# Fitting a helical minibinder to a SUI1 domain-containing protein

The binding site on this SUI1 domain-containing protein mixes flexible lysines and arginines with nonpolar side chains and glycine-rich loops. A binder has to cover the greasy patches while compensating for any water it strips from the charges and backbone beside them.

Target sequence: MKNNDWKDRLGVMYSTNPDFQYNTGNEEEEDTLPKEKQQLRISLDKRNRGGKAVTLVTGFRGTTEDMEALGKFLKVKCGVGGSAKDGEIIVQGDLRQKVLEILQKEGYVKSRII

Starting 70-residue minibinder: GFNYAYRMYLKVEVVEEDDLSEEDRVDILDLAFNLKEDVYDNSELISDEEFEEFEEAYDEFLDKFYEKFQ

Predicted structure:
């Protein structure tokens, strides 16, 4: 039986990354476009000081829940962390080609690296 | 505040002790990523020693994570 015990042990860290209770996302959201109509754009961003890069996936049109699900799917397939917020999916590392291949295989046929 | 390296070593302990689902693995990777981002955003406010200790802890976390879960 899994009880998310590790989240409790890290609770201090969890509480310093807030927003799991905020309601700013309660407004109406557009319906999620079918995969073949999504125009996802994949780019590289070197955000951190160590020269380590992230792969950005932008252009998702749909609900926040569906964007977060896509973000989670990509992170699981890539085996890395990141985030999904503010209309952007972030995947740690330069994984532009891998992300493109995954997206195209999943039906996001208009995806491209920019 | 809390030592950044200590906070990362708590995540190392989770990796060593727990059998994480694929979903939980991503969640802990996200927490580690966000802590790293916070350290870099505040790097001018911490000592070189604390920053280096954090980087060592972060590298150890990644090594143990991928060694265990591949």

Every structure and effect described here is computed rather than measured.

At the start, binder helix 2 supplies most of the interface: D27 and D30 pair with target lysines, and F33 rests against target V54, G82, I90 and Q92. Helix 1 meets target W6 and L10. Below, target residues are always labelled as such, and all others belong to the binder. Each mutant is compared with the parent sequence, meaning the best design so far.

## K11→L

K11, in helix 1, lies against target L10. Swapping it for leucine is expected to reduce affinity. The mutant cannot be placed reliably on the target, so contacts offer no explanation.

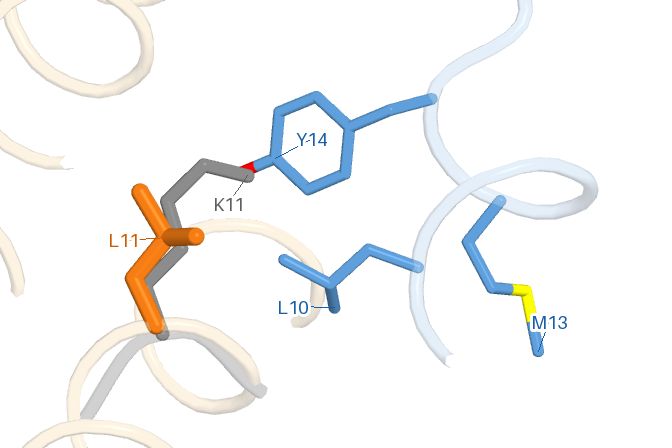
K11→L, with the old side chain in gray, the new one in orange, and target L10, M13 and Y14 in blue. The close-ups each come from a single predicted structure, whose polar contacts are dashed; a bond that most other predictions lack is treated as absent in the text.

## L29→Y + N34→K + D59→S

In helix 2, L29 contacts target V80 and N34 has no regular partner, while D59 in helix 3 grazes target K52. Predicted affinity decreases sharply, and the binding geometry becomes uncertain. Tyrosine may be too bulky beside target V80, but any of the three swaps could be responsible.

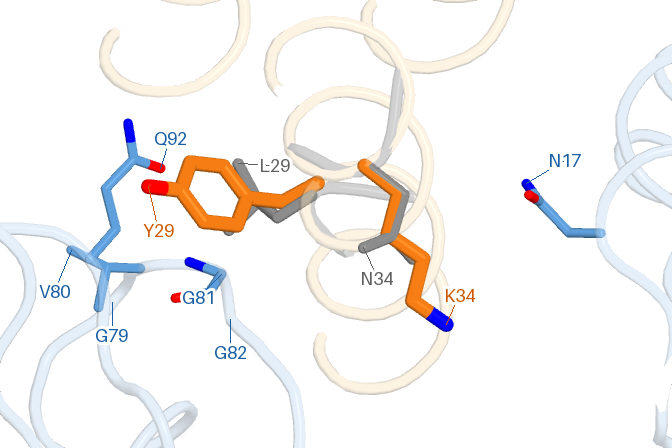
L29→Y + N34→K, overlaid on the parent's pose near target N17, V80, G81 and Q92.

## K11→F

An aromatic ring now replaces the lysine next to target L10. This lowers predicted affinity and yields no trustworthy pose. Together with the leucine result, it suggests that a nonpolar neighbor need not call for a nonpolar side chain.

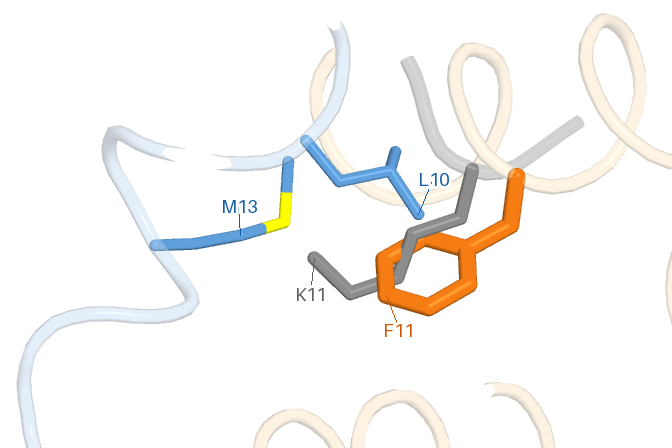
K11→F beside target L10 and M13.

## D30→Y + S43→D

Along helix 2, D30 forms a salt bridge with target K75 and a hydrogen bond to the backbone of target G82, while S43 hydrogen-bonds to target R49. The pair is expected to reduce affinity greatly. No dependable pose emerges. Losing the D30 carboxylate is a plausible cause, though its effect is not isolated.

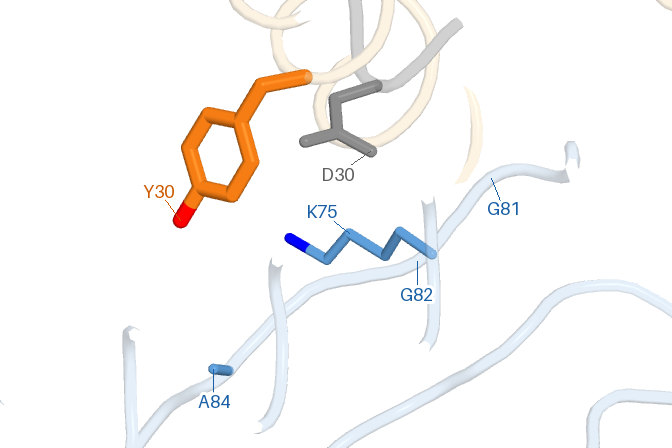
D30→Y with target K75, G81, G82 and A84.

## K11→I + Y40→W + F51→Y

K11 touches target L10, Y40 in helix 2 covers target N48 and R49, and F51 in helix 3 also meets target R49. A large decrease in predicted affinity follows. With the binder's placement unresolved, the cost cannot be divided among the swaps.

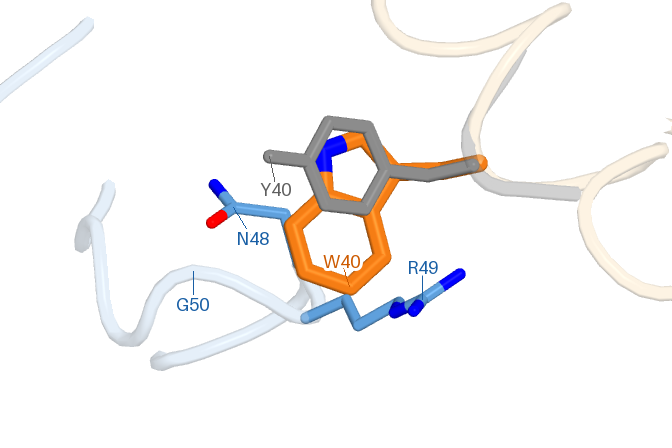
Y40→W, overlaid on the parent's pose beside target N48, R49 and G50.

## F33→W + S43→R

F33 occupies the patch formed by target V54, G82, I90 and Q92, and S43 bonds to target R49. Predicted affinity is essentially unchanged, so the starting design remains the parent sequence. The binder shifts, with W33 covering the same patch and R43 finding no lasting partner. The patch appears to have room for a larger ring, although opposing effects could be cancelling.

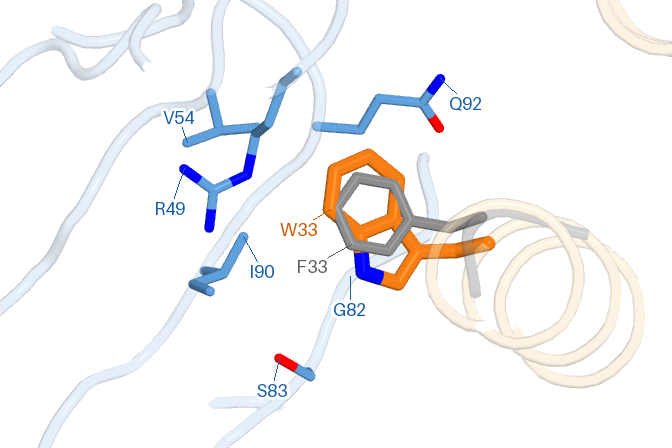
F33→W among target V54, G82, I90 and Q92.

## K36→Q

K36, in helix 2, only brushes target N48 and Q92. Glutamine is expected to enhance affinity, and this mutant becomes the parent sequence.

Q36 hydrogen-bonds to target Q92, and salt bridges appear elsewhere, from E37 to target R49 and from E55 to target K52. Replacing a poorly engaged lysine may let this part of the binder settle against the basic loop. A swap can thus alter contacts beyond its own position.

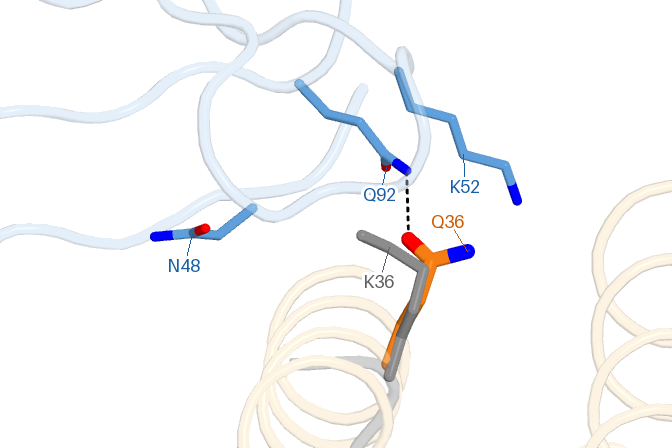
K36→Q with target N48, K52 and Q92.

## E23→Y

In the current parent, E23 leans on target K72 from near the start of helix 2. Tyrosine leaves predicted affinity about level and is not kept. Y23 reaches both target K72 and V76, and I28 picks up target L10, but L31 loses target W6. These gains and losses may offset each other.

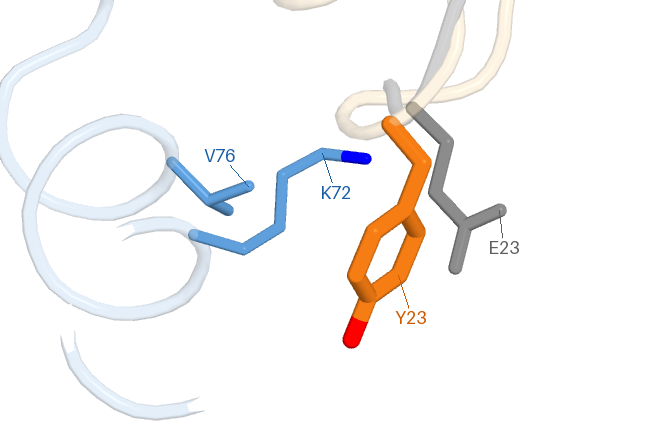
E23→Y beside target K72 and V76.

## E22→P + Q36→R

E22, at the beginning of helix 2, skims target V76, and Q36 bonds to target Q92. Predicted affinity increases, and both swaps carry forward.

P22 stays marginal to the interface. R36 hydrogen-bonds to the backbone of target R49 and lies along target K52, which gains contact with Y58 and loses its bridge to E55. Arginine's long reach and several hydrogen-bond donors may make it useful even beside positive charges. Proline often suits the first turn of a helix, however, so either swap could contribute.

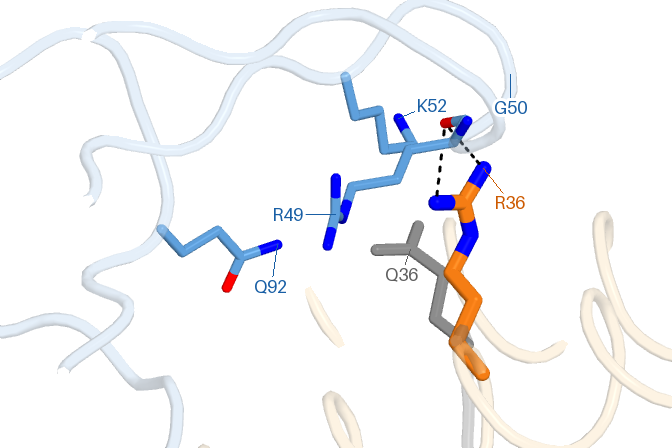
Q36→R with target R49, G50, K52 and Q92.

## L10→K + D18→E + E23→Y

The binder's own L10, in helix 1, and D18, in the following loop, have no consistent target contacts in this parent. E23 touches target K72. Together the swaps are expected to enhance affinity, and all three enter the parent sequence.

E18 meets target W6 and forms a salt bridge with target R9, despite the like charge of target D5 nearby. Y23 spans target K72 and V76. K10 grazes target L10, against which K11 now rests again. Since E23→Y alone made little difference earlier, glutamate's extra reach is an appealing explanation, but it is not tested separately.

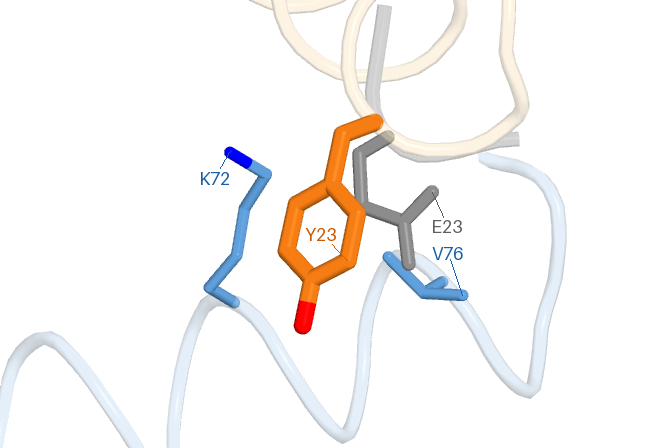
E23→Y with target K72 and V76.

## E37→V

E37, in helix 2, forms a salt bridge with target R49. With valine, predicted affinity drops steeply. V37 hardly reaches that arginine, and R36 and Y40 lose their contacts with it too, turning to target G50 and G51 respectively. The carboxylate probably holds target R49 where its other partners can use it, and it stays in the parent.

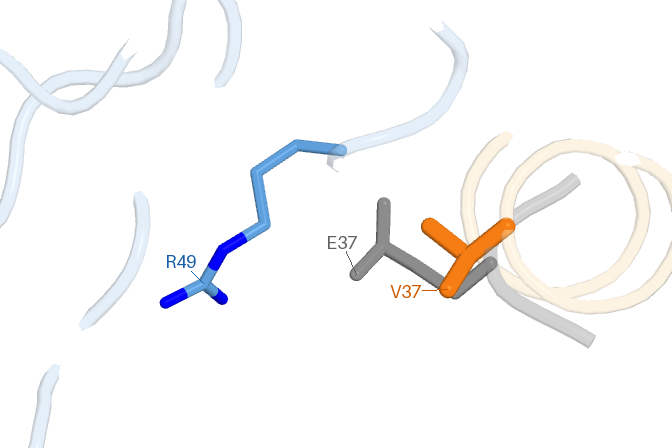
E37→V beside target R49.

## K11→F + R36→Q

K11 contacts target L10, while R36 engages target K52 and the backbone of target R49. This combination is expected to reduce affinity substantially. F11 still meets target L10, but Q36 only brushes target K52 and Q92. Although E55 regains its salt bridge, Y40 loses target G50 and Y58 loses target K52. A looser hold on that loop may contribute, as may the missing lysine.

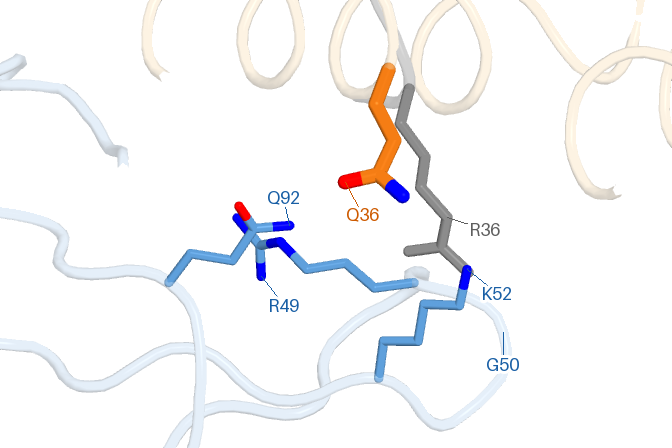
R36→Q with target R49, G50, K52 and Q92.

## K11→F with R36 retained

Here only the lysine against target L10 changes. Predicted affinity again decreases sharply, so this swap could account for the previous result by itself. F11 keeps the contact with target L10, and I28 joins it. Nothing in those contacts explains the loss.

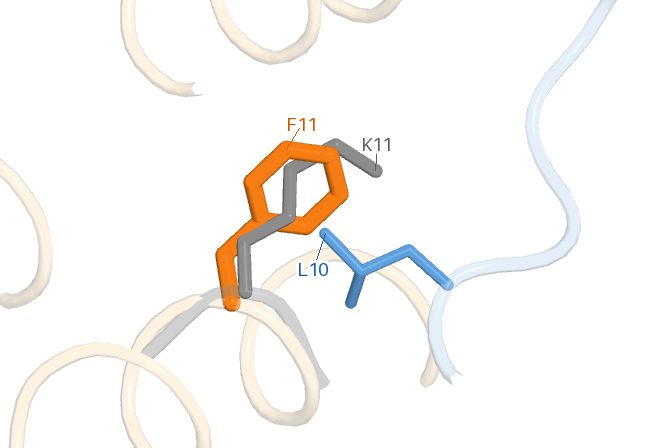
K11→F next to target L10.

## N3→D + K11→F + R36→Q

The binder's N3 sits in a loop without a regular target partner. K11 touches target L10, and R36 holds target R49 and K52. The result is a large fall in predicted affinity. D3 remains unengaged, F11 meets target L10, and Q36 bonds to target Q92, while Y40 and Y58 again lose loop contacts. The added swaps evidently fail to rescue F11.

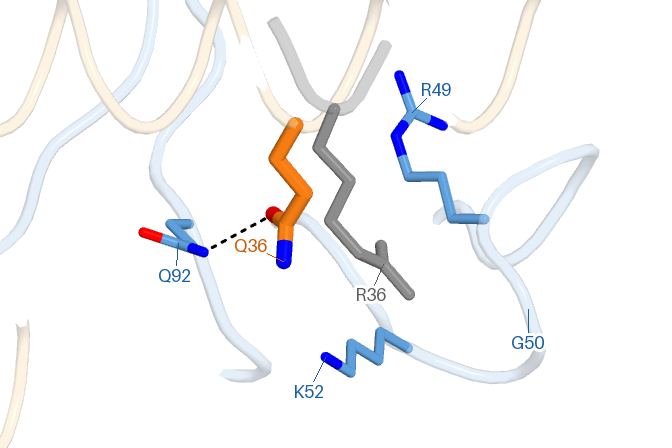
R36→Q among target R49, G50, K52 and Q92.

## K11→I

Isoleucine puts a branched hydrocarbon where lysine meets target L10. It is expected to reduce affinity markedly, and the parent keeps K11.

I11 touches target L10 and Y14, and R7 and L35 also engage target Y14, so more contacts do not guarantee a better prediction. Leucine, phenylalanine and isoleucine all lack lysine's charged tip, which may help keep helix 1 solvated or suitably positioned.

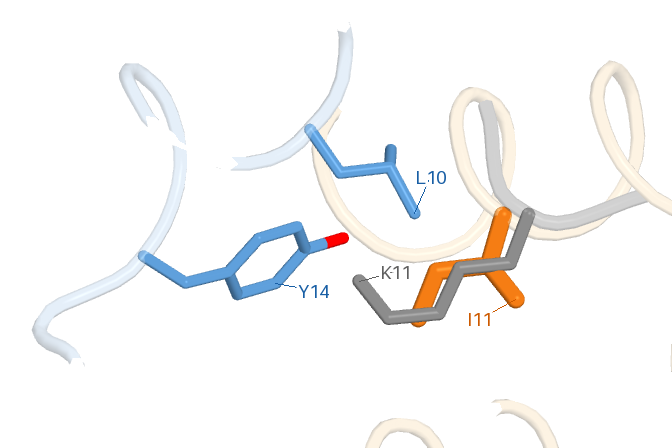
K11→I with target L10 and Y14.

## L62→E

L62, in helix 3, makes no sustained contact with the target. Predicted affinity increases with glutamate, and the swap is kept. E62 forms a salt bridge with target K52, while Y58 gives up its contact there. The likely benefit is an acidic partner for a lysine that had lost its bridge to E55.

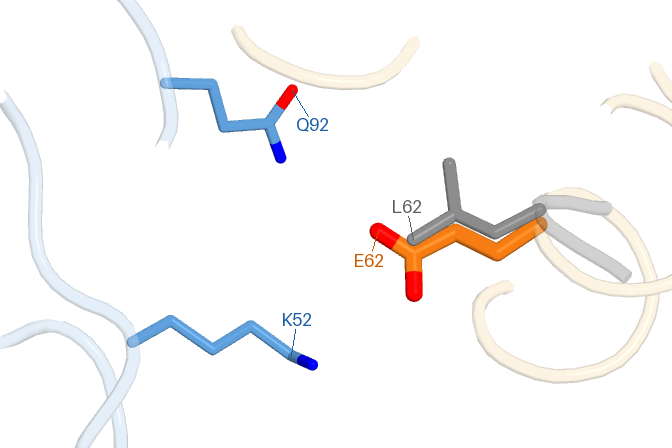
L62→E with target K52 and Q92.

## What this target wants from a binder

The best design carries L10→K + D18→E + E22→P + E23→Y + K36→R + L62→E. Its predicted affinity is far above that of the start, and its interface is modelled with confidence.

Final sequence: GFNYAYRMYKKVEVVEEEDLSPYDRVDILDLAFNLREDVYDNSELISDEEFEEFEEAYDEFEDKFYEKFQ

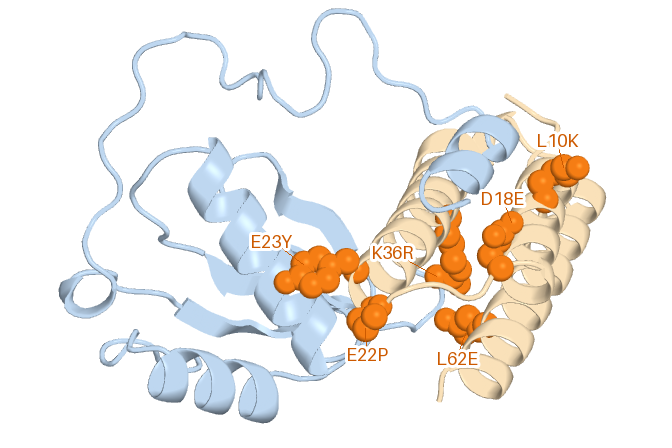
The final complex, with the target in pale blue, the binder in pale orange, and side chains that differ from the start as orange spheres.

The predictions favor acidic side chains within reach of the target's basic ones. Single swaps support E37 against target R49 and E62 against target K52. The modelled interface also pairs E17 and E18 with target R9, D27 with target K7 and K72, and D30 with target K75.

Between these charges, nonpolar and aromatic side chains provide the packing. V14, L20 and I28 surround target W6, Y23 and V26 cover target V76, L29 meets target V80, F33 sits on target V54 and I90, and Y40 lies along target R49. Position 36 appears to want a well-placed hydrogen-bond donor: glutamine is favored over lysine, and arginine, introduced with P22, over glutamine.

The predictions argue against a hydrophobic residue in place of K11, even when it adds contacts, and against giving up the E37 carboxylate. Larger aromatics at positions 29, 30 and 40 also deserve caution, though each is tested only alongside other swaps.